# Editing a helical minibinder against the co-chaperone HscB

The starting design is a 74-residue minibinder that lays its first and third helices against a mostly helical face of its target, co-chaperone protein HscB homolog. All structures here are computer models, and the effects on binding are predicted from them rather than measured.

Target sequence: MNYFELFGLVEGFELDTRQLAETYRQLQTQFHPDRFATAPEWEQLAAVQRAAQINDAFTTLKAPLRRAEYLLSLRGTELRGEQQTLQDTAFLMQQLEWRERLADLKGETDPERAIKDFRQEIRHDHQLLMQQLTQALATGEDPRAADCVRKLKFVDKLLEELERFEDSLFES

Starting binder: GSERSSEFDVLAEIIEKLIKASPSPADREILKKLLEALIKARESGEDNEDFLRAIRAILKRIAKRMARREQERQ

Predicted starting complex, target first:
């Protein structure tokens, strides 16, 4: 049983996140360990295992990039192994430039403004890649979708690091 | 901190991708040595921004060489 089937969803990249969250709450209630408190230990273990499965499915389907990775794995598309285009070289150069810019934020006199401007630039490219990913998955161009996923992983890590740098400014 | 660990992972992944894509045996050897140095630096727990800047600079030069070669073929 795959994660889409567990949640009663049609297999696909686009889904209703409100329905996903509501179904998650219903499944959590149904398999909550408290409902099995007087059951035999084997039944309590089964409930814990089922709750873990439900949580794994939710965290995977909730996050668009993890959802896309999961969907590609169901379609048999590997995220490793065929990544060698020179278009990726230009993307990697951009990542190196962006990481230099991130490292340089420590020297900014107005780091909050620099962070906001940087985040906006990164999010613009993220949006374009997400649109390309959505289109590739809808048309069955799974190798191109895998390429978008790989690129989005770099961009997501950069956004996470930028957020942590921003948070560090408020911890003094 | 955690930002540094994440950058080590990202740089290692960039190096691995450049090794696979590079047609230059000399550049691949440089990249392999950079990967070894990066792994050693991560394992030692030392966090040196100058080291990371040097790594990024060398990677940018190699990537730029690869991009020029592709343009010349077209």
């Amino acid at each position: 049983m795959n994660y889409f089937e567990l949640f009663g969803l049609v297999e696909g990249f686009e889904l209703d996140t409100r329905q996903l969250a509501e179904t998650y709450r219903q499944l959590q209630t149904q398999f909550h360990p408290d409902r099995f408190a007087t059951a035999p230990e084997w039944e309590q273990l089964a409930a814990v295992q089922r709750a873990a499965q439900i949580n794994d499915a939710f965290t995977t389907l909730k996050a668009p990039l993890r959802r896309a990775e999961y969907l590609l794995s169901l379609r048999g598309t590997e995220l490793r192994g065929e990544q060698q285009t020179l278009q990726d070289t230009a993307f990697l150069m951009q990542q190196l430039e962006w990481r230099e810019r991130l490292a340089d934020l420590k020297g900014e006199t107005d780091p909050e403004r620099a962070i906001k401007d940087f985040r906006q630039e990164i999010r613009h490219d993220h949006q374009l890649l997400m649109q390309q990913l959505t289109q590739a998955l809808a048309t069955g161009e799974d190798p191109r979708a895998a390429d978008c996923v790989r690129k989005l992983k770099f961009v997501d890590k950069l956004l996470e690091e930028l957020e942590r740098f921003e948070d560090s400014l408020f911890e003094s | 901190g955690s930002e540094r660990s994440s950058e080590f992972d990202v740089l290692a992944e960039i190096i691995e991708k450049l090794i696979k894509a590079s047609p230059s045996p000399a550049d691949r050897e440089i990249l392999k040595k950079l990967l070894e140095a990066l792994i050693k630096a991560r394992e030692s727990g030392e966090d040196n921004e100058d080291f990371l800047r040097a790594i990024r600079a060398i990677l940018k030069r190699i990537a730029k060489r690869m991009a020029r070669r592709e343009q010349e073929r077209q």

From binder helix 1, Val10, Ile14 and Leu18 cover a hydrophobic patch formed by the target's Leu92, Leu96 and Phe154. Helix 3 rests on target Met93 and Leu96, while its Arg53, Arg56 and Lys60 form salt bridges along an acidic strip of target residues: Glu97, Glu100 and Asp104. This design is the current lead as editing begins.

## Round 1: Arg56His and Lys64Met

Arg56His and Lys64Met, both in binder helix 3, are predicted to diminish binding sharply. Arg56 lies across target Leu96 and Arg99 and pairs with Glu100, while Lys64 rests on target Met93. Histidine is shorter and mostly uncharged, so it probably cannot replace that salt bridge, though the variant has no reliable bound model to confirm this.

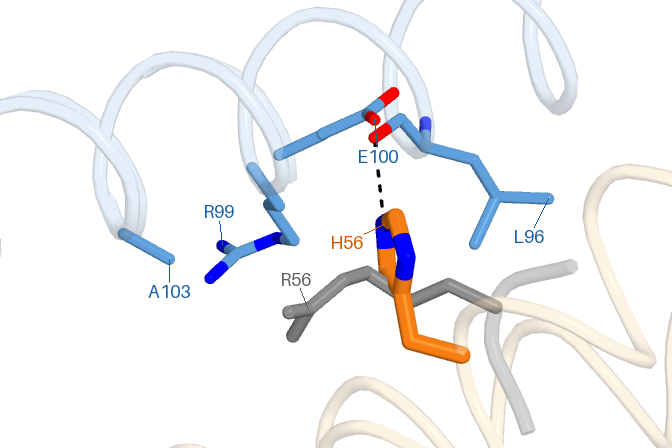
Arg56His, with the old side chain in gray, the new one in orange, and target Leu96, Arg99, Glu100 and Ala103 in blue. Each close-up shows one of several predicted models, with close polar atoms joined by dashes; some don't hold up in repeat predictions, and the text doesn't count them.

## Round 2: Lys64Arg and Glu70Gln

With Lys64Arg and Glu70Gln in helix 3, predicted binding is about the same, and neither is kept. Arginine leans on target Met93 just as lysine does, plausibly because both have long hydrocarbon stems. Gln70 gives up glutamate's contact with target Leu86 and only grazes Gln87 and Thr89.

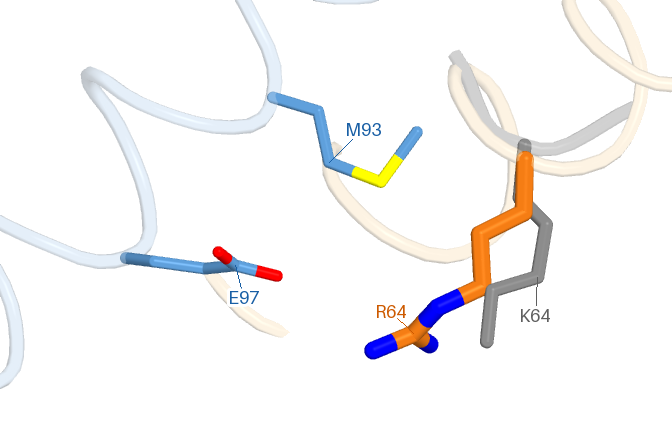
Lys64Arg beside target Met93 and Glu97.

## Round 3: Ser6Thr and Leu59Phe

Ser6Thr in helix 1 and Leu59Phe in helix 3 make the modelled interaction much weaker. In the current lead, Ser6 hydrogen-bonds to target Glu161, and Leu59 sits against target Leu96. Both replacements add bulk and may crowd the interface, but the variant cannot be placed with confidence, and either edit could be responsible.

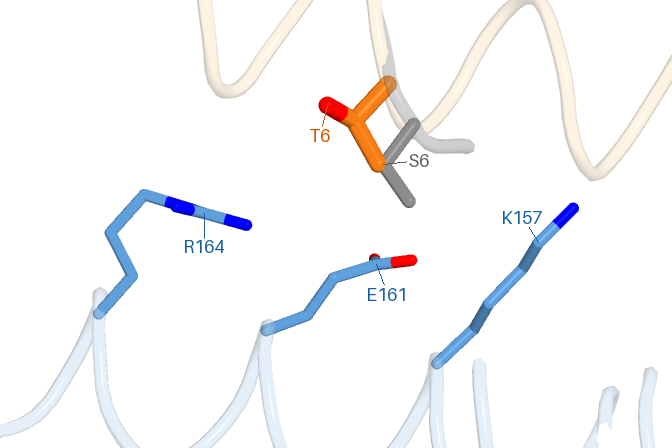
Ser6Thr near target Lys157, Glu161 and Arg164.

## Round 4: Arg53His and Met66Asn

After Arg53His and Met66Asn in helix 3, predicted binding is far weaker. The binder's Arg53 bridges to target Glu100 and Asp104, whereas Met66 merely brushes target Leu86 and Thr89. Losing the positive charge seems the likelier cause, although no dependable bound arrangement emerges.

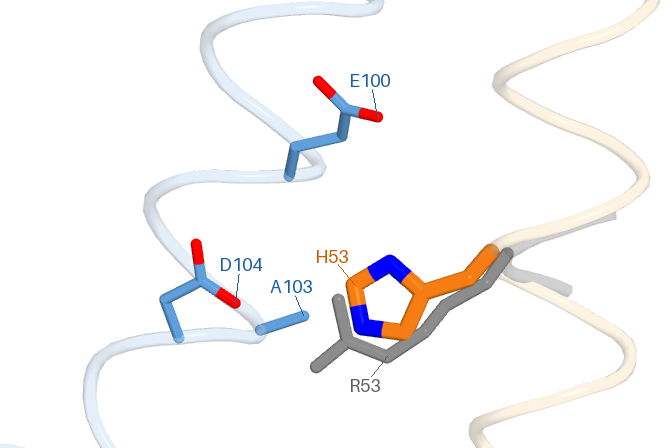
Arg53His facing target Glu100, Ala103 and Asp104.

## Round 5: Ser2Arg and Lys17Gly

Ser2Arg and Lys17Gly, both in helix 1, are predicted to boost binding, and this variant becomes the current lead. Ser2 skims target Arg164, while its replacement finds no lasting partner. Gly17 trades lysine's packing against target Leu92 and Phe154 for faint contacts with Leu92 and the target loop from Thr85 to Gln87.

Meanwhile, the binder's Lys20 gains a contact with target Gln87. Removing a long side chain may let that loop settle closer, but the contacts do not fully explain the gain.

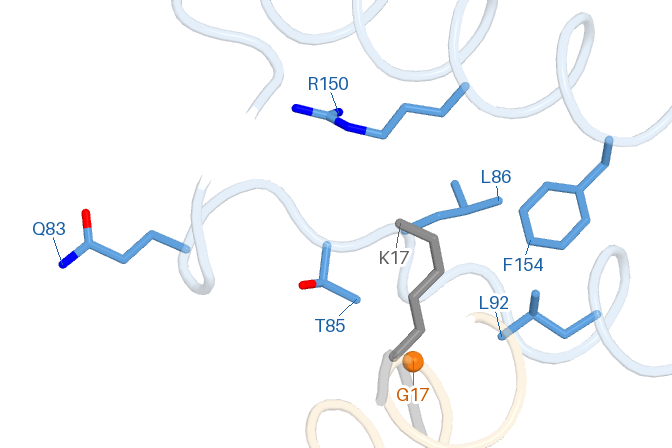
Lys17Gly among target residues including Thr85, Leu86, Leu92 and Phe154.

## Round 6: Glu13Tyr and Leu18Thr

With Glu13Tyr and Leu18Thr in helix 1, the modelled interaction gets much weaker. Tyr13 stays on target Phe154 and reaches Glu82 and Gln83, but glutamate's salt bridge to target Lys157 is gone. The smaller, more polar Thr18 hardly reaches leucine's partner, target Leu92.

The binder's Val10 and Ile14 also slip off target Phe154 and Leu92, respectively. New contacts at the rim apparently cannot make up for a loosened hydrophobic center and a lost charge pair.

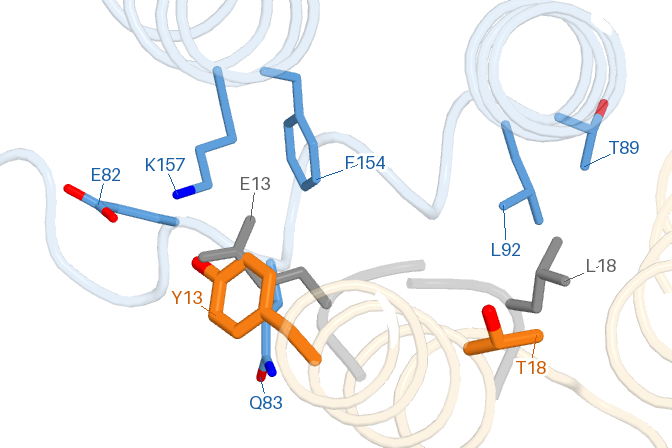
Glu13Tyr and Leu18Thr with target residues including Gln83, Leu92, Phe154 and Lys157.

## Round 7: Ile14Glu and Ala63Leu

Ile14Glu in helix 1 and Ala63Leu in helix 3 are predicted to diminish binding greatly. Ile14 nestles among target Leu92, Leu96 and Phe154, where burying a charge should be costly. Leucine might also be too large for Ala63's spot against target Met93. Without a trustworthy model of this complex, both ideas remain inferences.

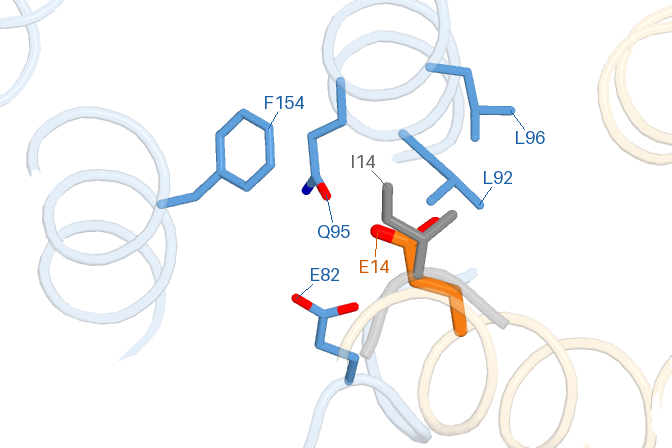
Ile14Glu amid target residues including Leu92, Leu96 and Phe154.

## Round 8: Lys60Met and Ala67Leu

When helix 3 takes Lys60Met and Ala67Leu, predicted binding is stronger, and both join the current lead. Met60 keeps lysine's packing against target Leu96 and Glu97. It loses the salt bridge that Lys60 by now makes to target Glu100, but the binder's Arg56 regains that partner.

Where Ala67 has no steady contact, Leu67 reaches target Thr89, Ala90 and Met93, and nearby binder Glu70 gains a hydrogen bond to Thr89. A longer hydrophobic footprint is a plausible explanation, though the gain belongs to the pair.

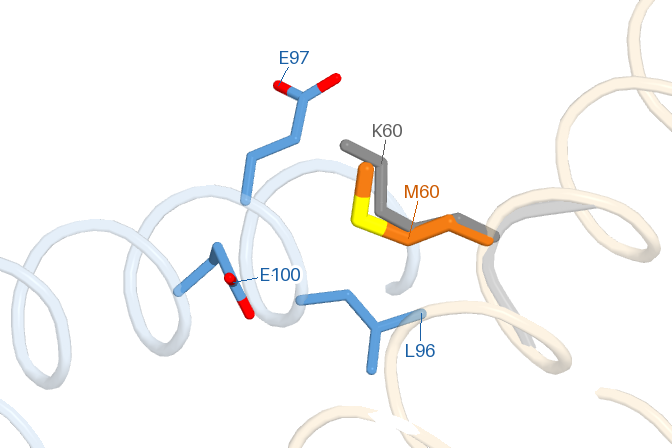
Lys60Met alongside target Leu96, Glu97 and Glu100.

## Round 9: Glu29Ala and Glu70Gln

Glu29Ala and Glu70Gln leave predicted binding essentially unchanged, so the current lead stands. Position 29, in binder helix 2, has no persistent target contact in either form. Gln70 loses glutamate's hydrogen bond to target Thr89, suggesting that this bond contributes little.

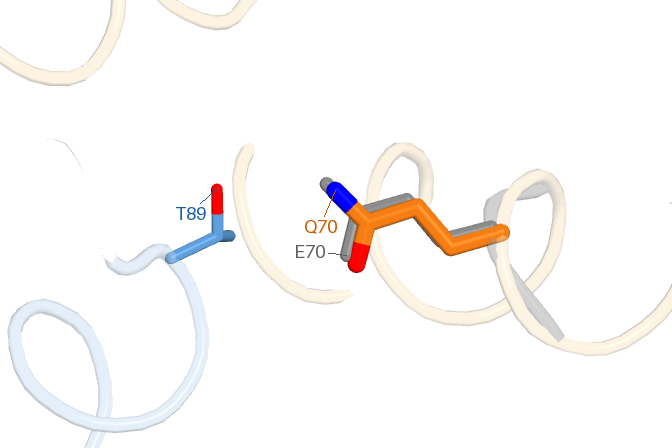
Glu70Gln next to target Thr89.

## Round 10: Ser6Glu and Glu70Gln

With Ser6Glu and Glu70Gln, the modelled interaction holds about steady, and neither is adopted. Ser6 hydrogen-bonds to target Glu161 and Arg164. Glutamate forms a salt bridge with Arg164 but sits near the like charge of Glu161, so attraction and repulsion may cancel. Gln70 again only grazes target Thr89.

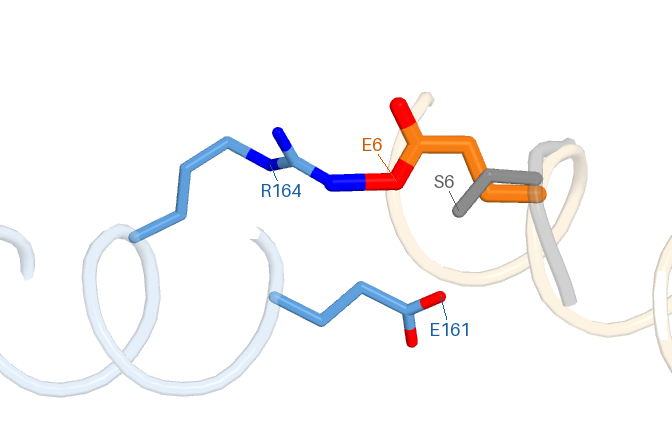
Ser6Glu with target Glu161 and Arg164.

## Round 11: Gly1Ser and Lys64Arg

Gly1Ser and Lys64Arg make little difference to predicted binding and are set aside. Neither glycine nor serine at the binder's N-terminus engages the target steadily, and Arg64 once more preserves the contact with target Met93.

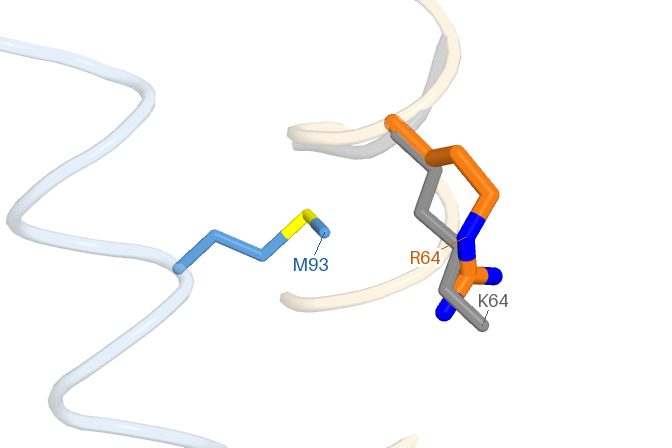
Lys64Arg against target Met93.

## Round 12: Glu13Arg and Arg56Tyr

Combining Glu13Arg with Arg56Tyr makes predicted binding far weaker. Arg13 still touches target Phe154 but cannot pair with Lys157. Tyr56 still covers target Leu96 and Arg99 but loses Glu100, as does the binder's Arg53. Much of the packing survives, which points to the broken salt bridges, despite a new one between binder Glu49 and target Lys106.

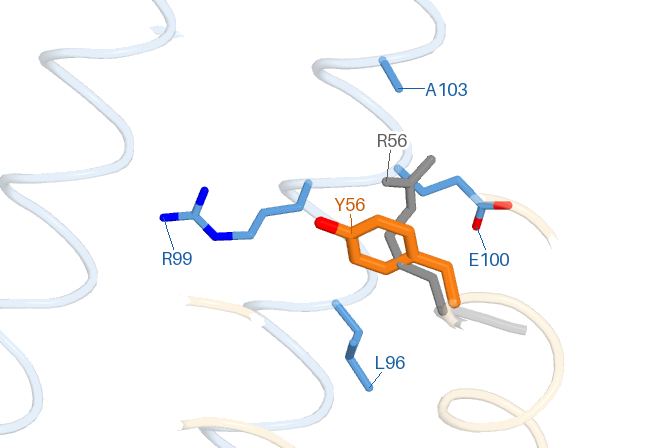
Arg56Tyr beside target Leu96, Arg99, Glu100 and Ala103.

## Round 13: Arg53Tyr and Leu67Lys

Arg53Tyr and Leu67Lys are predicted to diminish binding severely. Tyr53 lies against target Glu100 without arginine's salt bridges to it and Asp104. Lys67 retains only a glancing contact with target Met93, giving up Thr89 and Ala90. Each edit seems a poor match, one removing charge from an acidic site and the other adding it to a largely nonpolar one.

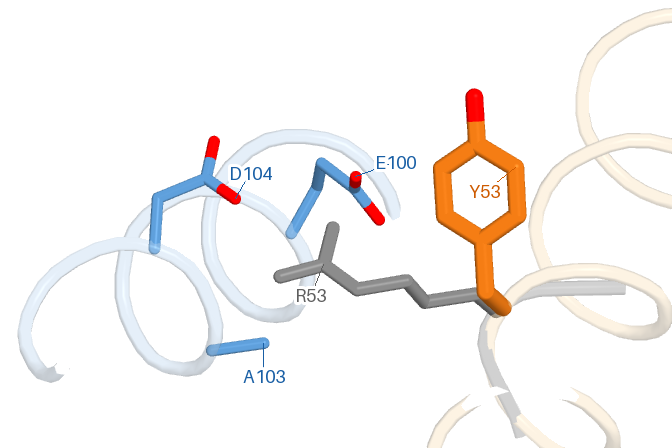
Arg53Tyr opposite target Glu100, Ala103 and Asp104.

## Round 14: Ile14Pro and Arg56Pro

With Ile14Pro and Arg56Pro, the modelled interaction gets far weaker. The edits remove Ile14 from the target's hydrophobic patch and Arg56 from its pairing with target Glu100, and no convincing complex results. Proline also lacks the backbone NH that a helix relies on, so both binding helices may be distorted.

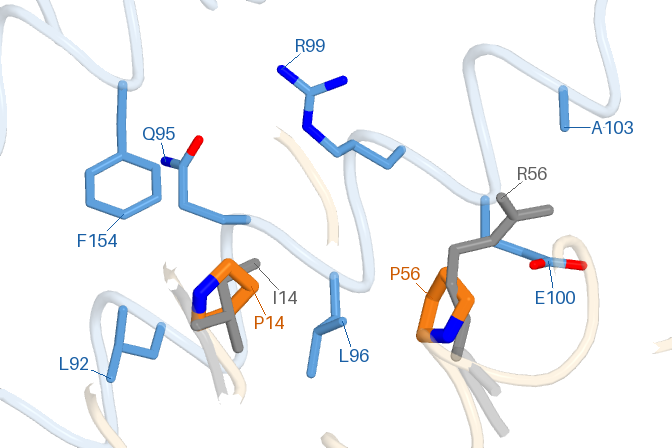
Ile14Pro and Arg56Pro, laid onto the earlier design's pose, with target residues including Leu92, Leu96, Glu100 and Phe154.

## Round 15: Glu13Ala and Lys20Ser

Glu13Ala and Lys20Ser in helix 1 leave predicted binding about level and are not carried forward. Ala13 keeps target Phe154 but loses the bridge to Lys157. Ser20 keeps target Gln87 but loses Glu82 and Thr85. Glu13's salt bridge therefore looks dispensable, so its loss alone is unlikely to explain rounds 6 and 12.

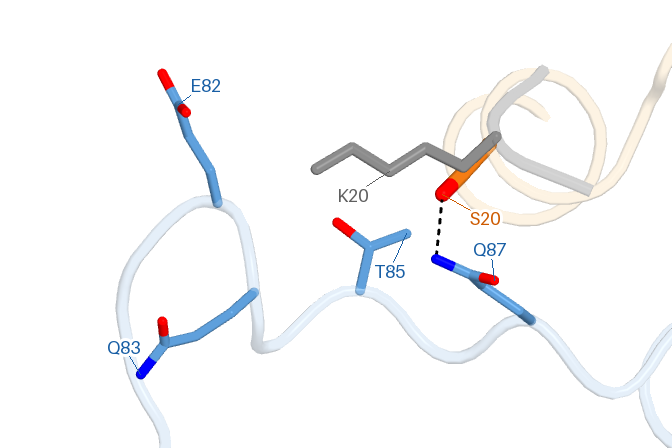
Lys20Ser by target Glu82, Gln83, Thr85 and Gln87.

## Round 16: Lys64Gly and Leu67Ala

After Lys64Gly and Leu67Ala, predicted binding is weaker. Gly64 scarcely meets target Met93, and Ala67 retains only a light touch on target Thr89, which also loses its hydrogen bond to binder Glu70. Reduced packing around Met93 probably contributes, and glycine may loosen the helix too.

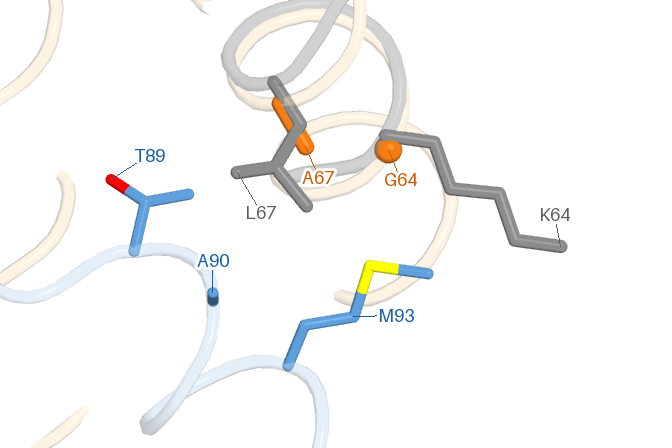
Leu67Ala and Lys64Gly with target Thr89, Ala90 and Met93.

## What this target wants from a binder

The best design is the one from round 8, carrying Ser2Arg, Lys17Gly, Lys60Met and Ala67Leu. Its predicted binding is far stronger than the starting design's, and its interface is modelled with confidence.

Final binder: GRERSSEFDVLAEIIEGLIKASPSPADREILKKLLEALIKARESGEDNEDFLRAIRAILMRIAKRMLRREQERQ

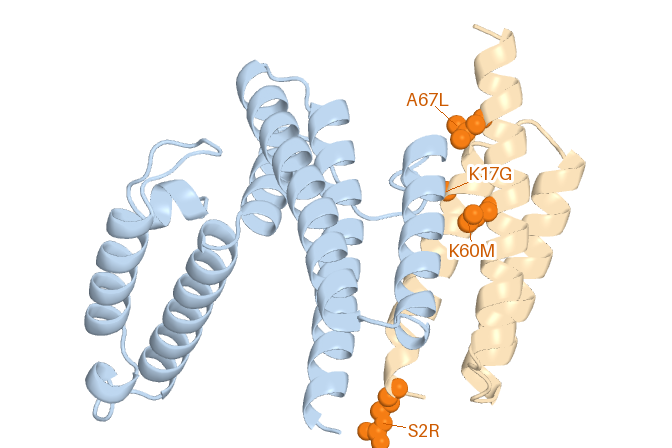
The final complex, with the target in pale blue, the binder in pale orange and the side chains that differ from the start as orange spheres.

The predictions favor hydrophobic side chains at binder positions 10, 14, 18 and 59, covering target Leu92, Leu96 and Phe154. They also favor extending that surface with Met60 and Leu67, with a long side chain such as lysine or arginine at 64 over target Met93. Beside this patch, they favor arginines at binder positions 53 and 56, facing target Glu100 and Asp104. Since edits came in pairs, these individual roles are inferred.

The binder's rim looks more forgiving, accommodating Glu6, Ala13, Gly17, Ser20 and Gln70. The models argue against polar or charged residues at positions 14, 18 and 67, histidine or tyrosine in place of the two arginines, proline within the binding helices, and possibly extra bulk at 59 and 63.